Nanobody variants against prefoldin subunit beta

A lone tyrosine is the only aromatic residue in this site on prefoldin subunit beta from Thermofilaceae, a helical surface where a patch of leucines lies among glutamates and other polar side chains.

Target sequence: MSVDQQTIAKYQQTLEELRAVTLSIQQYRGRLLEIERTLKALEQSQGGFVYRSMGNILIQTPREEVMKELNSEKELLQLRLEEFTKREKLLRERLASLEKQLRSALPTSSGAG

Starting nanobody (VHH): ELQLVESGGGLVQAGGSLTVSCAASGRTISDSVLGWSRQAPGKERELVAGIASTGLTIYADSVKGRFTISRDNAKNTLYLQMNSLKPEDTAMYYCAALADIGKVGGSIKFRIYWGQGTQVTVSG

Predicted starting complex, target first:
């Protein structure tokens, strides 16, 4: 496999990894919005209990315990999101580097570019 | 099923040090975001420290510079080293793991797992 073919293959691999990471970031942000909406609704509630779905059944659970769990999930999910955002940045930088390598390896027929 | 068991809590004098541990079993925790939360009687629960699978850490402002979170993936164990302890650090300390448990309907499903807690009491 030539150096140019190796670089093209690595570019494609990096692009596919970036797509996967970007999709995951969107899903993490979606869950985070859901948690924020749920916490807001629970703050407006004055009851001592809510019902949680656990498969096919509803379990009566103290409101404060659910809020504690959701706040903890929110904080840990924010840490996961930061981790993936840094990975996304590294992948985009790698793509830019690989693109520059491909441009510098091409004959003048590709133009200045 | 992932299970978390805390240990190492106890009574310690103000200014002292203590390390609490969280042993995980049933699954590896190497890909999980892990954390320590604490709750004192009559107070709101707070996340004290968190650590991502990459080693990225966060700390509550109240413990920065005094507490250190770490993980040992070979032992499947999470640690919290607590230095310069103050009476206001008295609380039940809980281990938590946020794990990706797969996809449902194209969405990543998460589950948070909790230990039962270990009591830390700082006197003086």
């Amino acid at each position: 496999m030539s150096v140019d073919q190796q670089t093209i293959a690595k570019y494609q691999q990096t692009l596919e990894e970036l797509r996967a990471v970007t999709l995951s970031i969107q899903q993490y942000r979606g869950r985070l919005l859901e948690i924020e909406r749920t916490l807001k609704a629970l703050e407006q509630s004055q009851g001592g209990f809510v019902y949680r779905s656990m498969g096919n059944i509803l379990i009566q659970t103290p409101r404060e315990e659910v809020m504690k769990e959701l706040n903890s999930e929110k904080e840990l999910l924010q840490l996961r999101l930061e981790e993936f955002t840094k990975r996304e940045k590294l992948l985009r930088e790698r793509l830019a580097s690989l693109e520059k390598q491909l441009r510098s390896a091409l004959p003048t027929s590709s133009g200045a570019g | 099923e992932l299970q978390l068991v805390e240990s190492g809590g106890g009574l310690v004098q103000a200014g002292g040090s203590l390390t609490v541990s969280c042993a995980a079993s049933g699954r590896t925790i190497s890909d999980s975001v892990l954390g320590w939360s604490r709750q004192a009687p009559g107070k709101e629960r707070e996340l004290v420290a968190g650590i991502a699978s990459t080693g990225l850490t966060i700390y509550a402002d109240s413990v920065k510079g005094r507490f250190t979170i770490s993980r040992d993936n070979a032992k499947n164990t999470l640690y919290l080293q607590m230095n310069s302890l103050k009476p206001e650090d008295t609380a039940m300390y809980y281990c938590a793991a946020l794990a990706d448990i797969g996809k449902v309907g194209g969405s990543i499903k998460f589950r948070i797992y909790w230990g039962q807690g270990t009591q830390v009491t700082v006197s003086g």

All structures and binding effects were computed, and none was measured. Numbering is sequential along each chain and follows no antibody scheme.

In the starting model, the target's Leu76, Leu77 and Leu79 were covered by binder residues including Val33 of CDR1, Ala52, Leu56 and Ile58 of CDR2, and Leu98 of CDR3. CDR2 also hydrogen-bonded to the target's Glu83, while CDR3 reached across to the tyrosine, Tyr28. Each trial was built on and compared with the current lead, initially this starting design.

1. Under A52H, predicted affinity for the target fell sharply. The small Ala52 in CDR2 had nestled against the target's Leu79 and Glu83, and with histidine there the binder could no longer be placed reliably. Probably a space suited to a methyl group could not take an imidazole ring. The starting design remained the current lead.

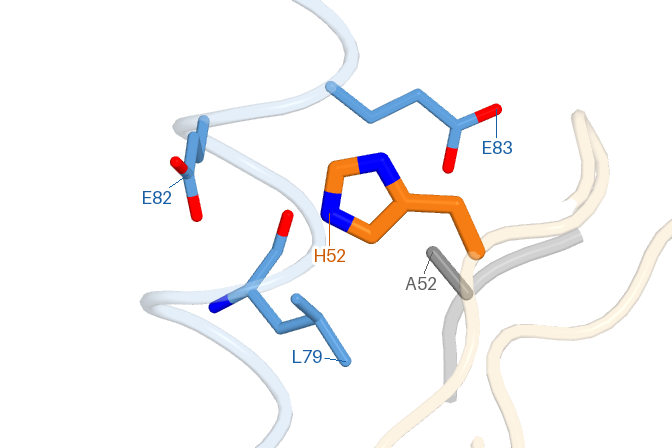
A52H is shown with the old side chain in gray, the new one in orange, and the target's Leu79, Glu82 and Glu83 in blue. Throughout, dashed lines are the polar contacts of just the one model drawn; the discussion ignores those that don't recur across predictions.

2. It seemed that F110Q left predicted affinity higher. Phe110 in CDR3 had touched the target's Tyr28 and Leu77. Glutamine kept only the tyrosine contact, but the binder's Asp100 gained a hydrogen bond to Tyr28. A slimmer, polar side chain may have let the loop settle around the tyrosine's hydroxyl, outweighing the lost hydrophobic contact. F110Q was carried forward.

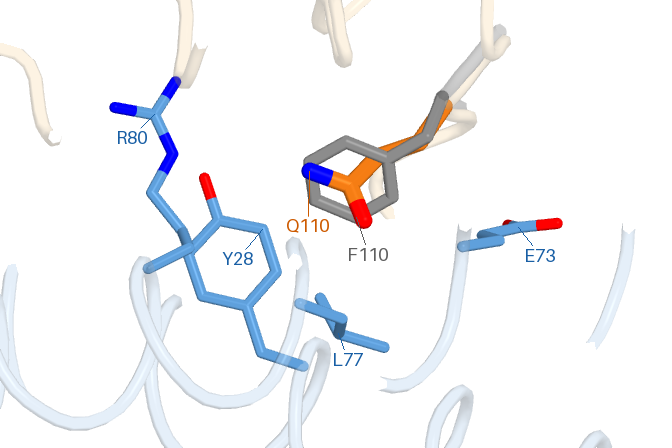
F110Q is shown with the target's Tyr28, Glu73, Leu77 and Arg80.

3. The short version for L56K was weaker predicted binding. Leu56 in CDR2 had rested on the target's Leu79 and Glu82. Lysine formed a salt bridge with Glu82, but it left Leu79 and brought its positive charge close to the target's Lys86. Contacts also shifted in the framework and CDR3. Lost packing and repulsion plausibly cost more than the salt bridge returned, and leucine stayed.

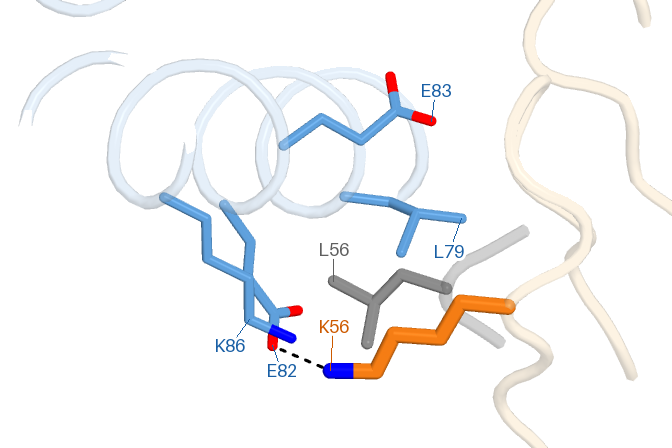
L56K appears beside the target's Leu79, Glu82, Glu83 and Lys86.

4. Modelled binding after K103V remained comparable. Neither lysine nor valine at this CDR3 position made a persistent contact with the target, which probably explains why removing a charge mattered so little. The edit was not retained.

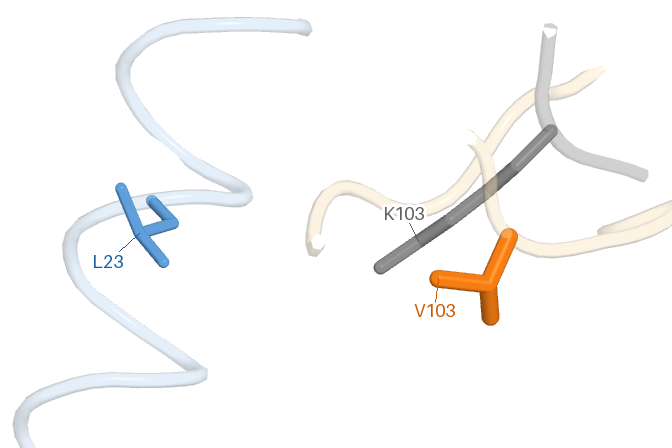
K103V is drawn with the target's Leu23.

5. In the L98T variant, predicted recognition of the target was far poorer. Leu98 in CDR3 had lain across the target's Glu73, Leu76 and Leu77, and the variant gave no dependable binding geometry. Threonine is shorter and branches close to the backbone, so it likely could not reach across this patch. The current lead kept Leu98.

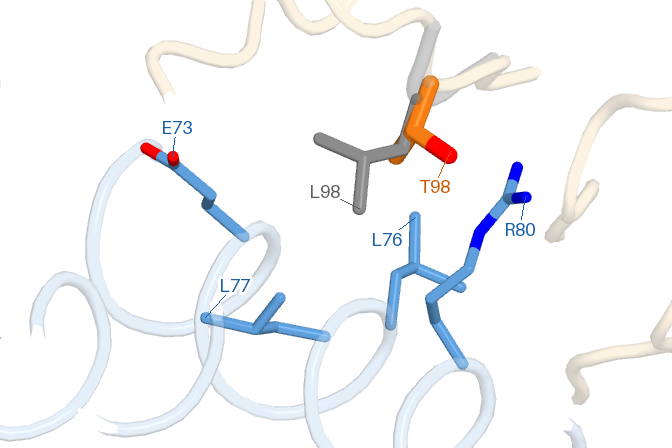
L98T is shown with the target's Glu73, Leu76, Leu77 and Arg80.

6. Under Q110D, computed affinity went down. Aspartate still touched the target's Tyr28 and even hydrogen-bonded to it, but the binder's Asp100 lost its own bond to that tyrosine. Elsewhere in CDR3, Gly106 lost a backbone hydrogen bond to the target's Gln27, and Leu98 came off the target's Glu73. The new carboxylate may have competed with Asp100 and unsettled the loop. Glutamine stayed.

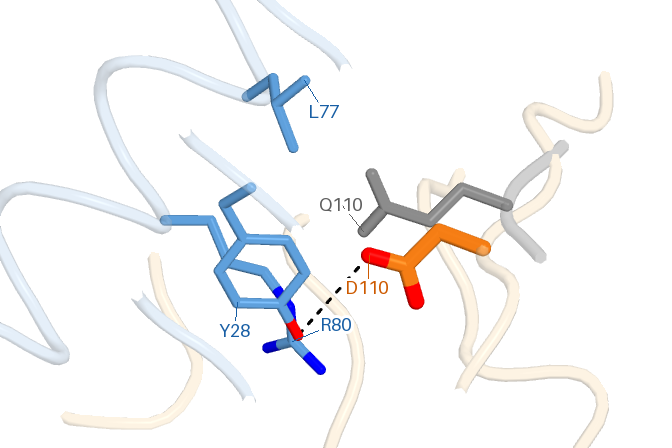
Q110D appears with the target's Tyr28, Leu77 and Arg80.

7. L98F appeared to leave predicted affinity lower. Phenylalanine met the same target residues as leucine, namely Glu73, Leu76 and Leu77, but the binder's Ile108 lost contact with the target's Tyr28. The bulkier side chain may have nudged the rest of CDR3 out of position without reaching any new partner. The edit was dropped.

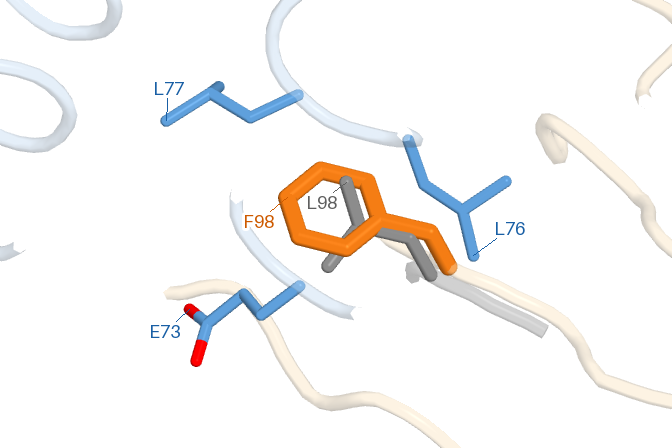
L98F is drawn against the target's Glu73, Leu76 and Leu77.

8. For I58K, the short version was better predicted binding. Ile58 in CDR2 had leaned on the target's Leu79, whereas lysine only grazed the target's Glu75. A positive charge could suit this glutamate-rich helix, but no salt bridge appeared, and the contacts did not really explain the gain. I58K joined F110Q in the current lead.

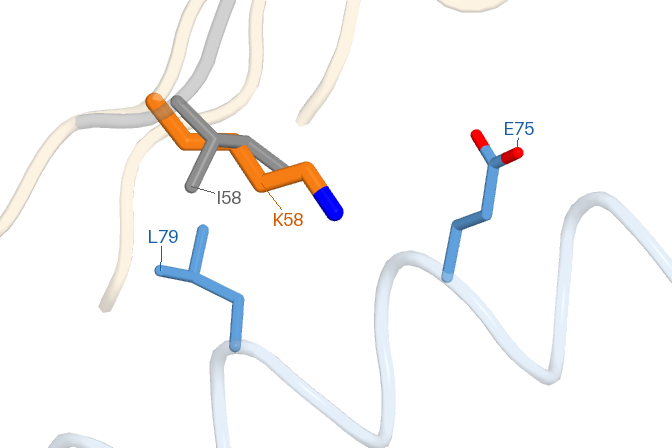
I58K is shown with the target's Glu75 and Leu79.

9. Binding after A99L was predicted to stay much the same. Although it sits next to Leu98 in CDR3, position 99 had no lasting contact with the target as either alanine or leucine. The extra hydrophobic surface apparently found no partner, and alanine was kept.

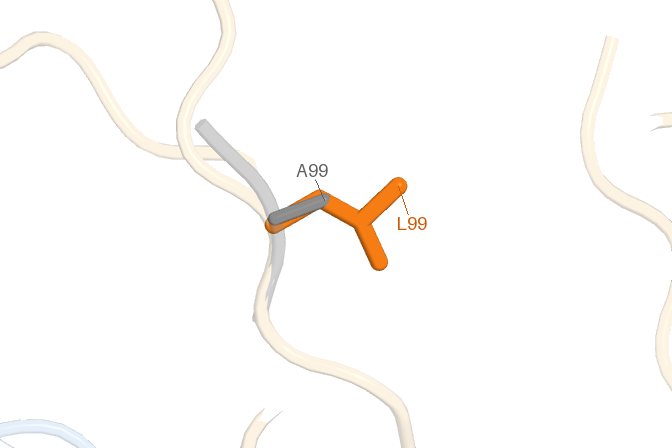
A99L is shown with no target residue close enough to be drawn.

10. In the T54G variant, modelled recognition of the target was far better. Thr54 in CDR2 had engaged the target's Glu83 through both side chain and backbone. Glycine kept the backbone hydrogen bond, and the backbones of the binder's Gly55 and Leu56 now bonded to Glu83 as well. Farther away, the backbone of the binder's Leu98 gained a hydrogen bond to the target's Arg80. Glycine's conformational freedom probably allowed the turn to curl around the carboxylate, which backbone amides are well suited to hold. T54G was carried forward.

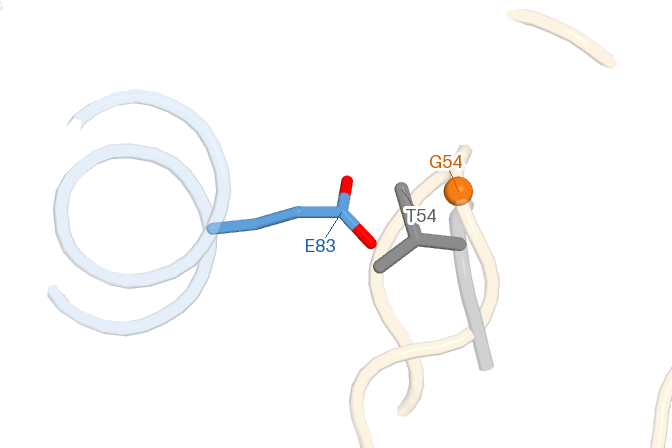
T54G is drawn with the target's Glu83.

11. Under G50S, predicted affinity held steady. Gly50 in CDR2 had been in marginal contact with the target's Leu79. Serine brushed both that residue and Leu76, while the binder's Val33 and Lys58 slipped off Leu79. There seemed to be room for a small side chain but no net benefit, and the current lead kept glycine.

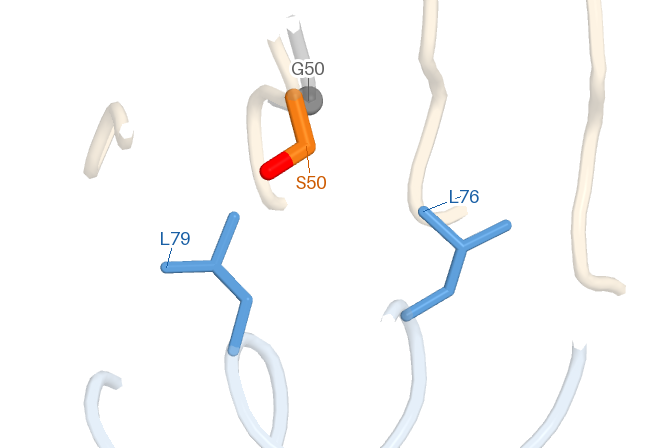
G50S appears beside the target's Leu76 and Leu79.

12. It seemed that V33F left computed affinity much lower. Val33 in CDR1 had sat in the middle of the site, against the target's Leu76, Leu79 and Arg80, and phenylalanine yielded no trustworthy model of the complex. The ring is hydrophobic enough for these neighbours, so its size was the likelier problem. Valine stayed.

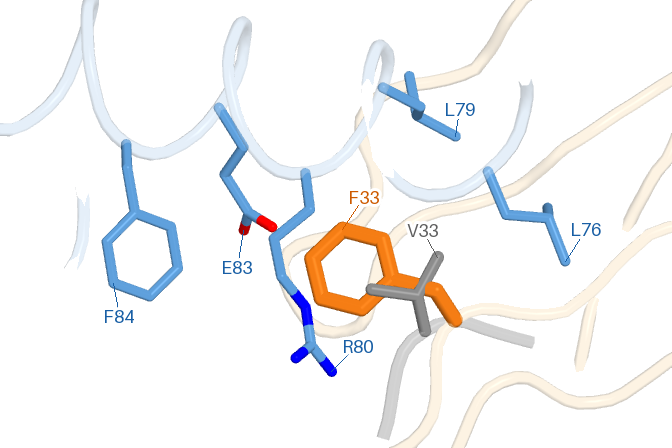
V33F is shown among the target's Leu76, Leu79, Arg80, Glu83 and Phe84.

13. The short version for L98H was no real change in predicted binding. Histidine preserved the contacts with the target's Glu73, Leu76 and Leu77 and the backbone bond to Arg80, and it added a hydrogen bond to Glu73. Meanwhile the binder's Ile112 traded the target's Leu76 for Glu73, and the binder's Gln110 drew away from the target's Tyr28. Histidine may have offered the reach that threonine lacked with less bulk than phenylalanine, its new bond offsetting the losses. Leu98 was retained.

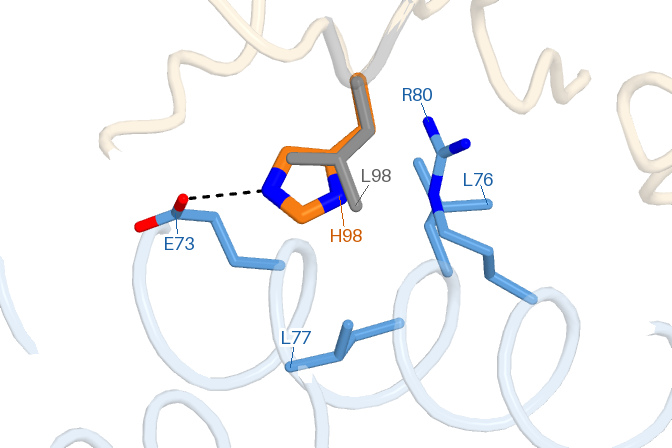
L98H is drawn with the target's Glu73, Leu76, Leu77 and Arg80.

14. Modelled binding after I112K deteriorated. Ile112 in CDR3 had lain along the target's Glu69, Ser72 and Leu76. Lysine touched Ser72, Glu73 and Leu76, but formed no salt bridge despite the acidic neighbours. A compact hydrophobic side chain probably fitted better than a charge that was partly shielded from water and left unpaired. The edit was set aside.

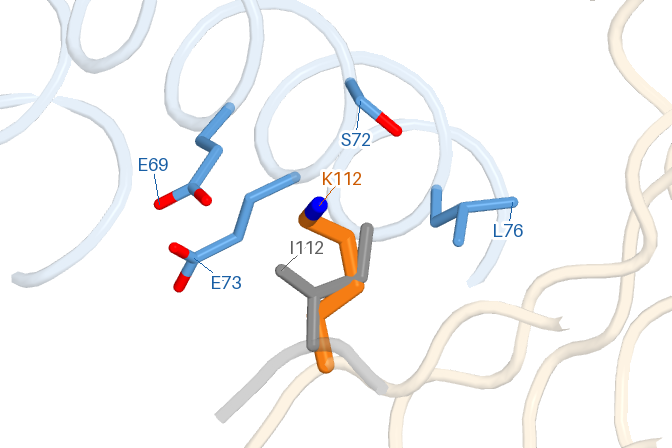
I112K appears with the target's Glu69, Ser72, Glu73 and Leu76.

15. In the L56S variant, predicted recognition was poorer. Serine kept the backbone bond to the target's Glu83 and added a side-chain hydrogen bond to it, but gave up leucine's contacts with the target's Leu79 and Glu82. As with lysine here, a new polar interaction apparently could not replace hydrophobic cover over Leu79. The current lead was unchanged.

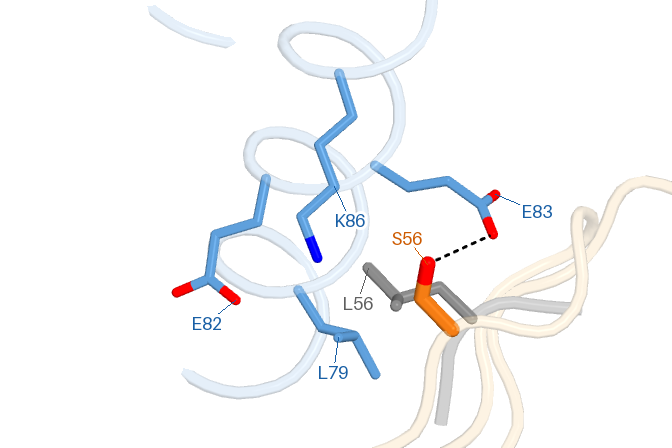
L56S is shown beside the target's Leu79, Glu82, Glu83 and Lys86.

16. Under G50F, computed affinity declined. The ring reached the target's Glu75, Leu76 and Leu79, but its neighbours in the binder lost ground. Val33 and Lys58 came off Leu79, and the framework's Leu47 exchanged the target's Leu76 for Ser72. Serine had produced the same losses at Leu79 without penalty, so the ring's bulk and the shift at Leu47 were the more plausible causes. Glycine stayed.

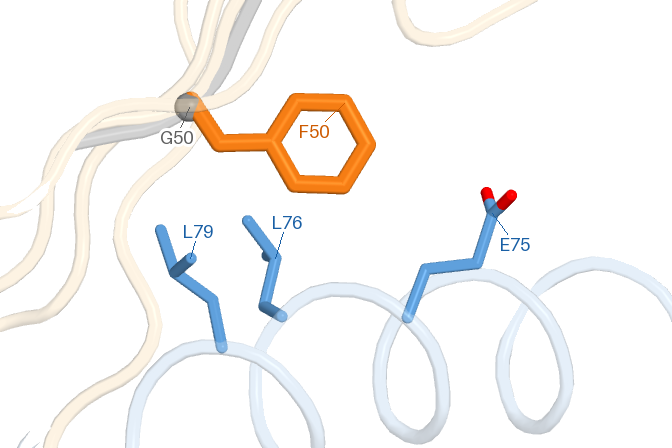
G50F is drawn against the target's Glu75, Leu76 and Leu79.

17. V33K appeared to leave predicted affinity far lower. Valine had fitted against the target's Leu76, Leu79 and Arg80, whereas the lysine variant had no convincing docked arrangement. Like phenylalanine, lysine was probably too large, and it would also have put a positive charge among leucines and beside an arginine. The edit was not kept.

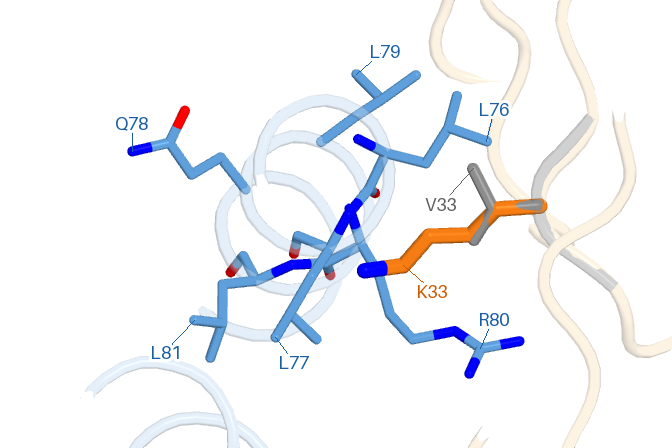
V33K is laid onto the earlier design's pose, with the target's Leu76, Leu77, Gln78, Leu79, Arg80 and Leu81.

The best design overall was F110Q/I58K/T54G, which was predicted to bind far better than the start and had a confidently modelled interface.

Final sequence: ELQLVESGGGLVQAGGSLTVSCAASGRTISDSVLGWSRQAPGKERELVAGIASGGLTKYADSVKGRFTISRDNAKNTLYLQMNSLKPEDTAMYYCAALADIGKVGGSIKQRIYWGQGTQVTVSG

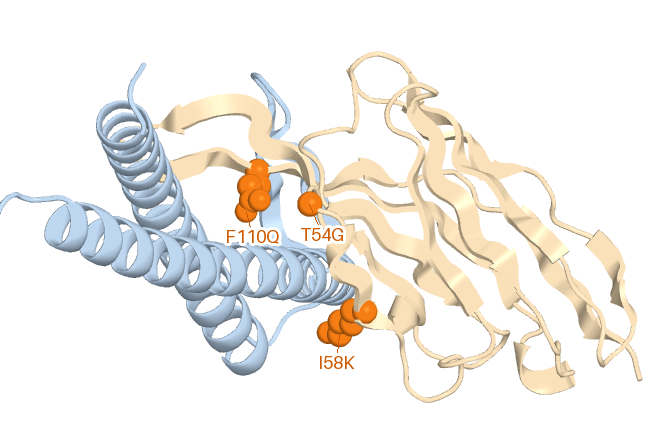
The whole final complex is shown with the target in pale blue, the binder in pale orange and the side chains that differ from the start as orange spheres.

Taken together, the predictions favored a close, uncrowded fit over the target's Leu76, Leu77 and Leu79. On the binder, that meant compact side chains at Val33 and Ala52, glycine or serine at position 50, and aliphatic ones at Leu56 and Ile112. Position 98 seemed to need reach without excess bulk, which leucine and histidine supplied about equally well.

Around this core, the models favored a glycine at binder position 54, with the CDR2 backbone gathered around the target's Glu83, and a neutral glutamine at 110, with the binder's Asp100 bonded to the target's Tyr28. In the final model that aspartate also formed a salt bridge with the target's Arg80. Lysine was preferred to isoleucine at binder position 58, while the edits at 99 and 103, away from the interface, made little difference.

The predictions argued against large side chains at binder positions 33, 50 and 52, threonine or phenylalanine at 98, serine at 56, aspartate at 110, and lysine at 33, 56 or 112. Even on so acidic a helix, a new salt bridge or side-chain hydrogen bond did not improve predicted binding when it came at the expense of Leu56's packing on the target's Leu79.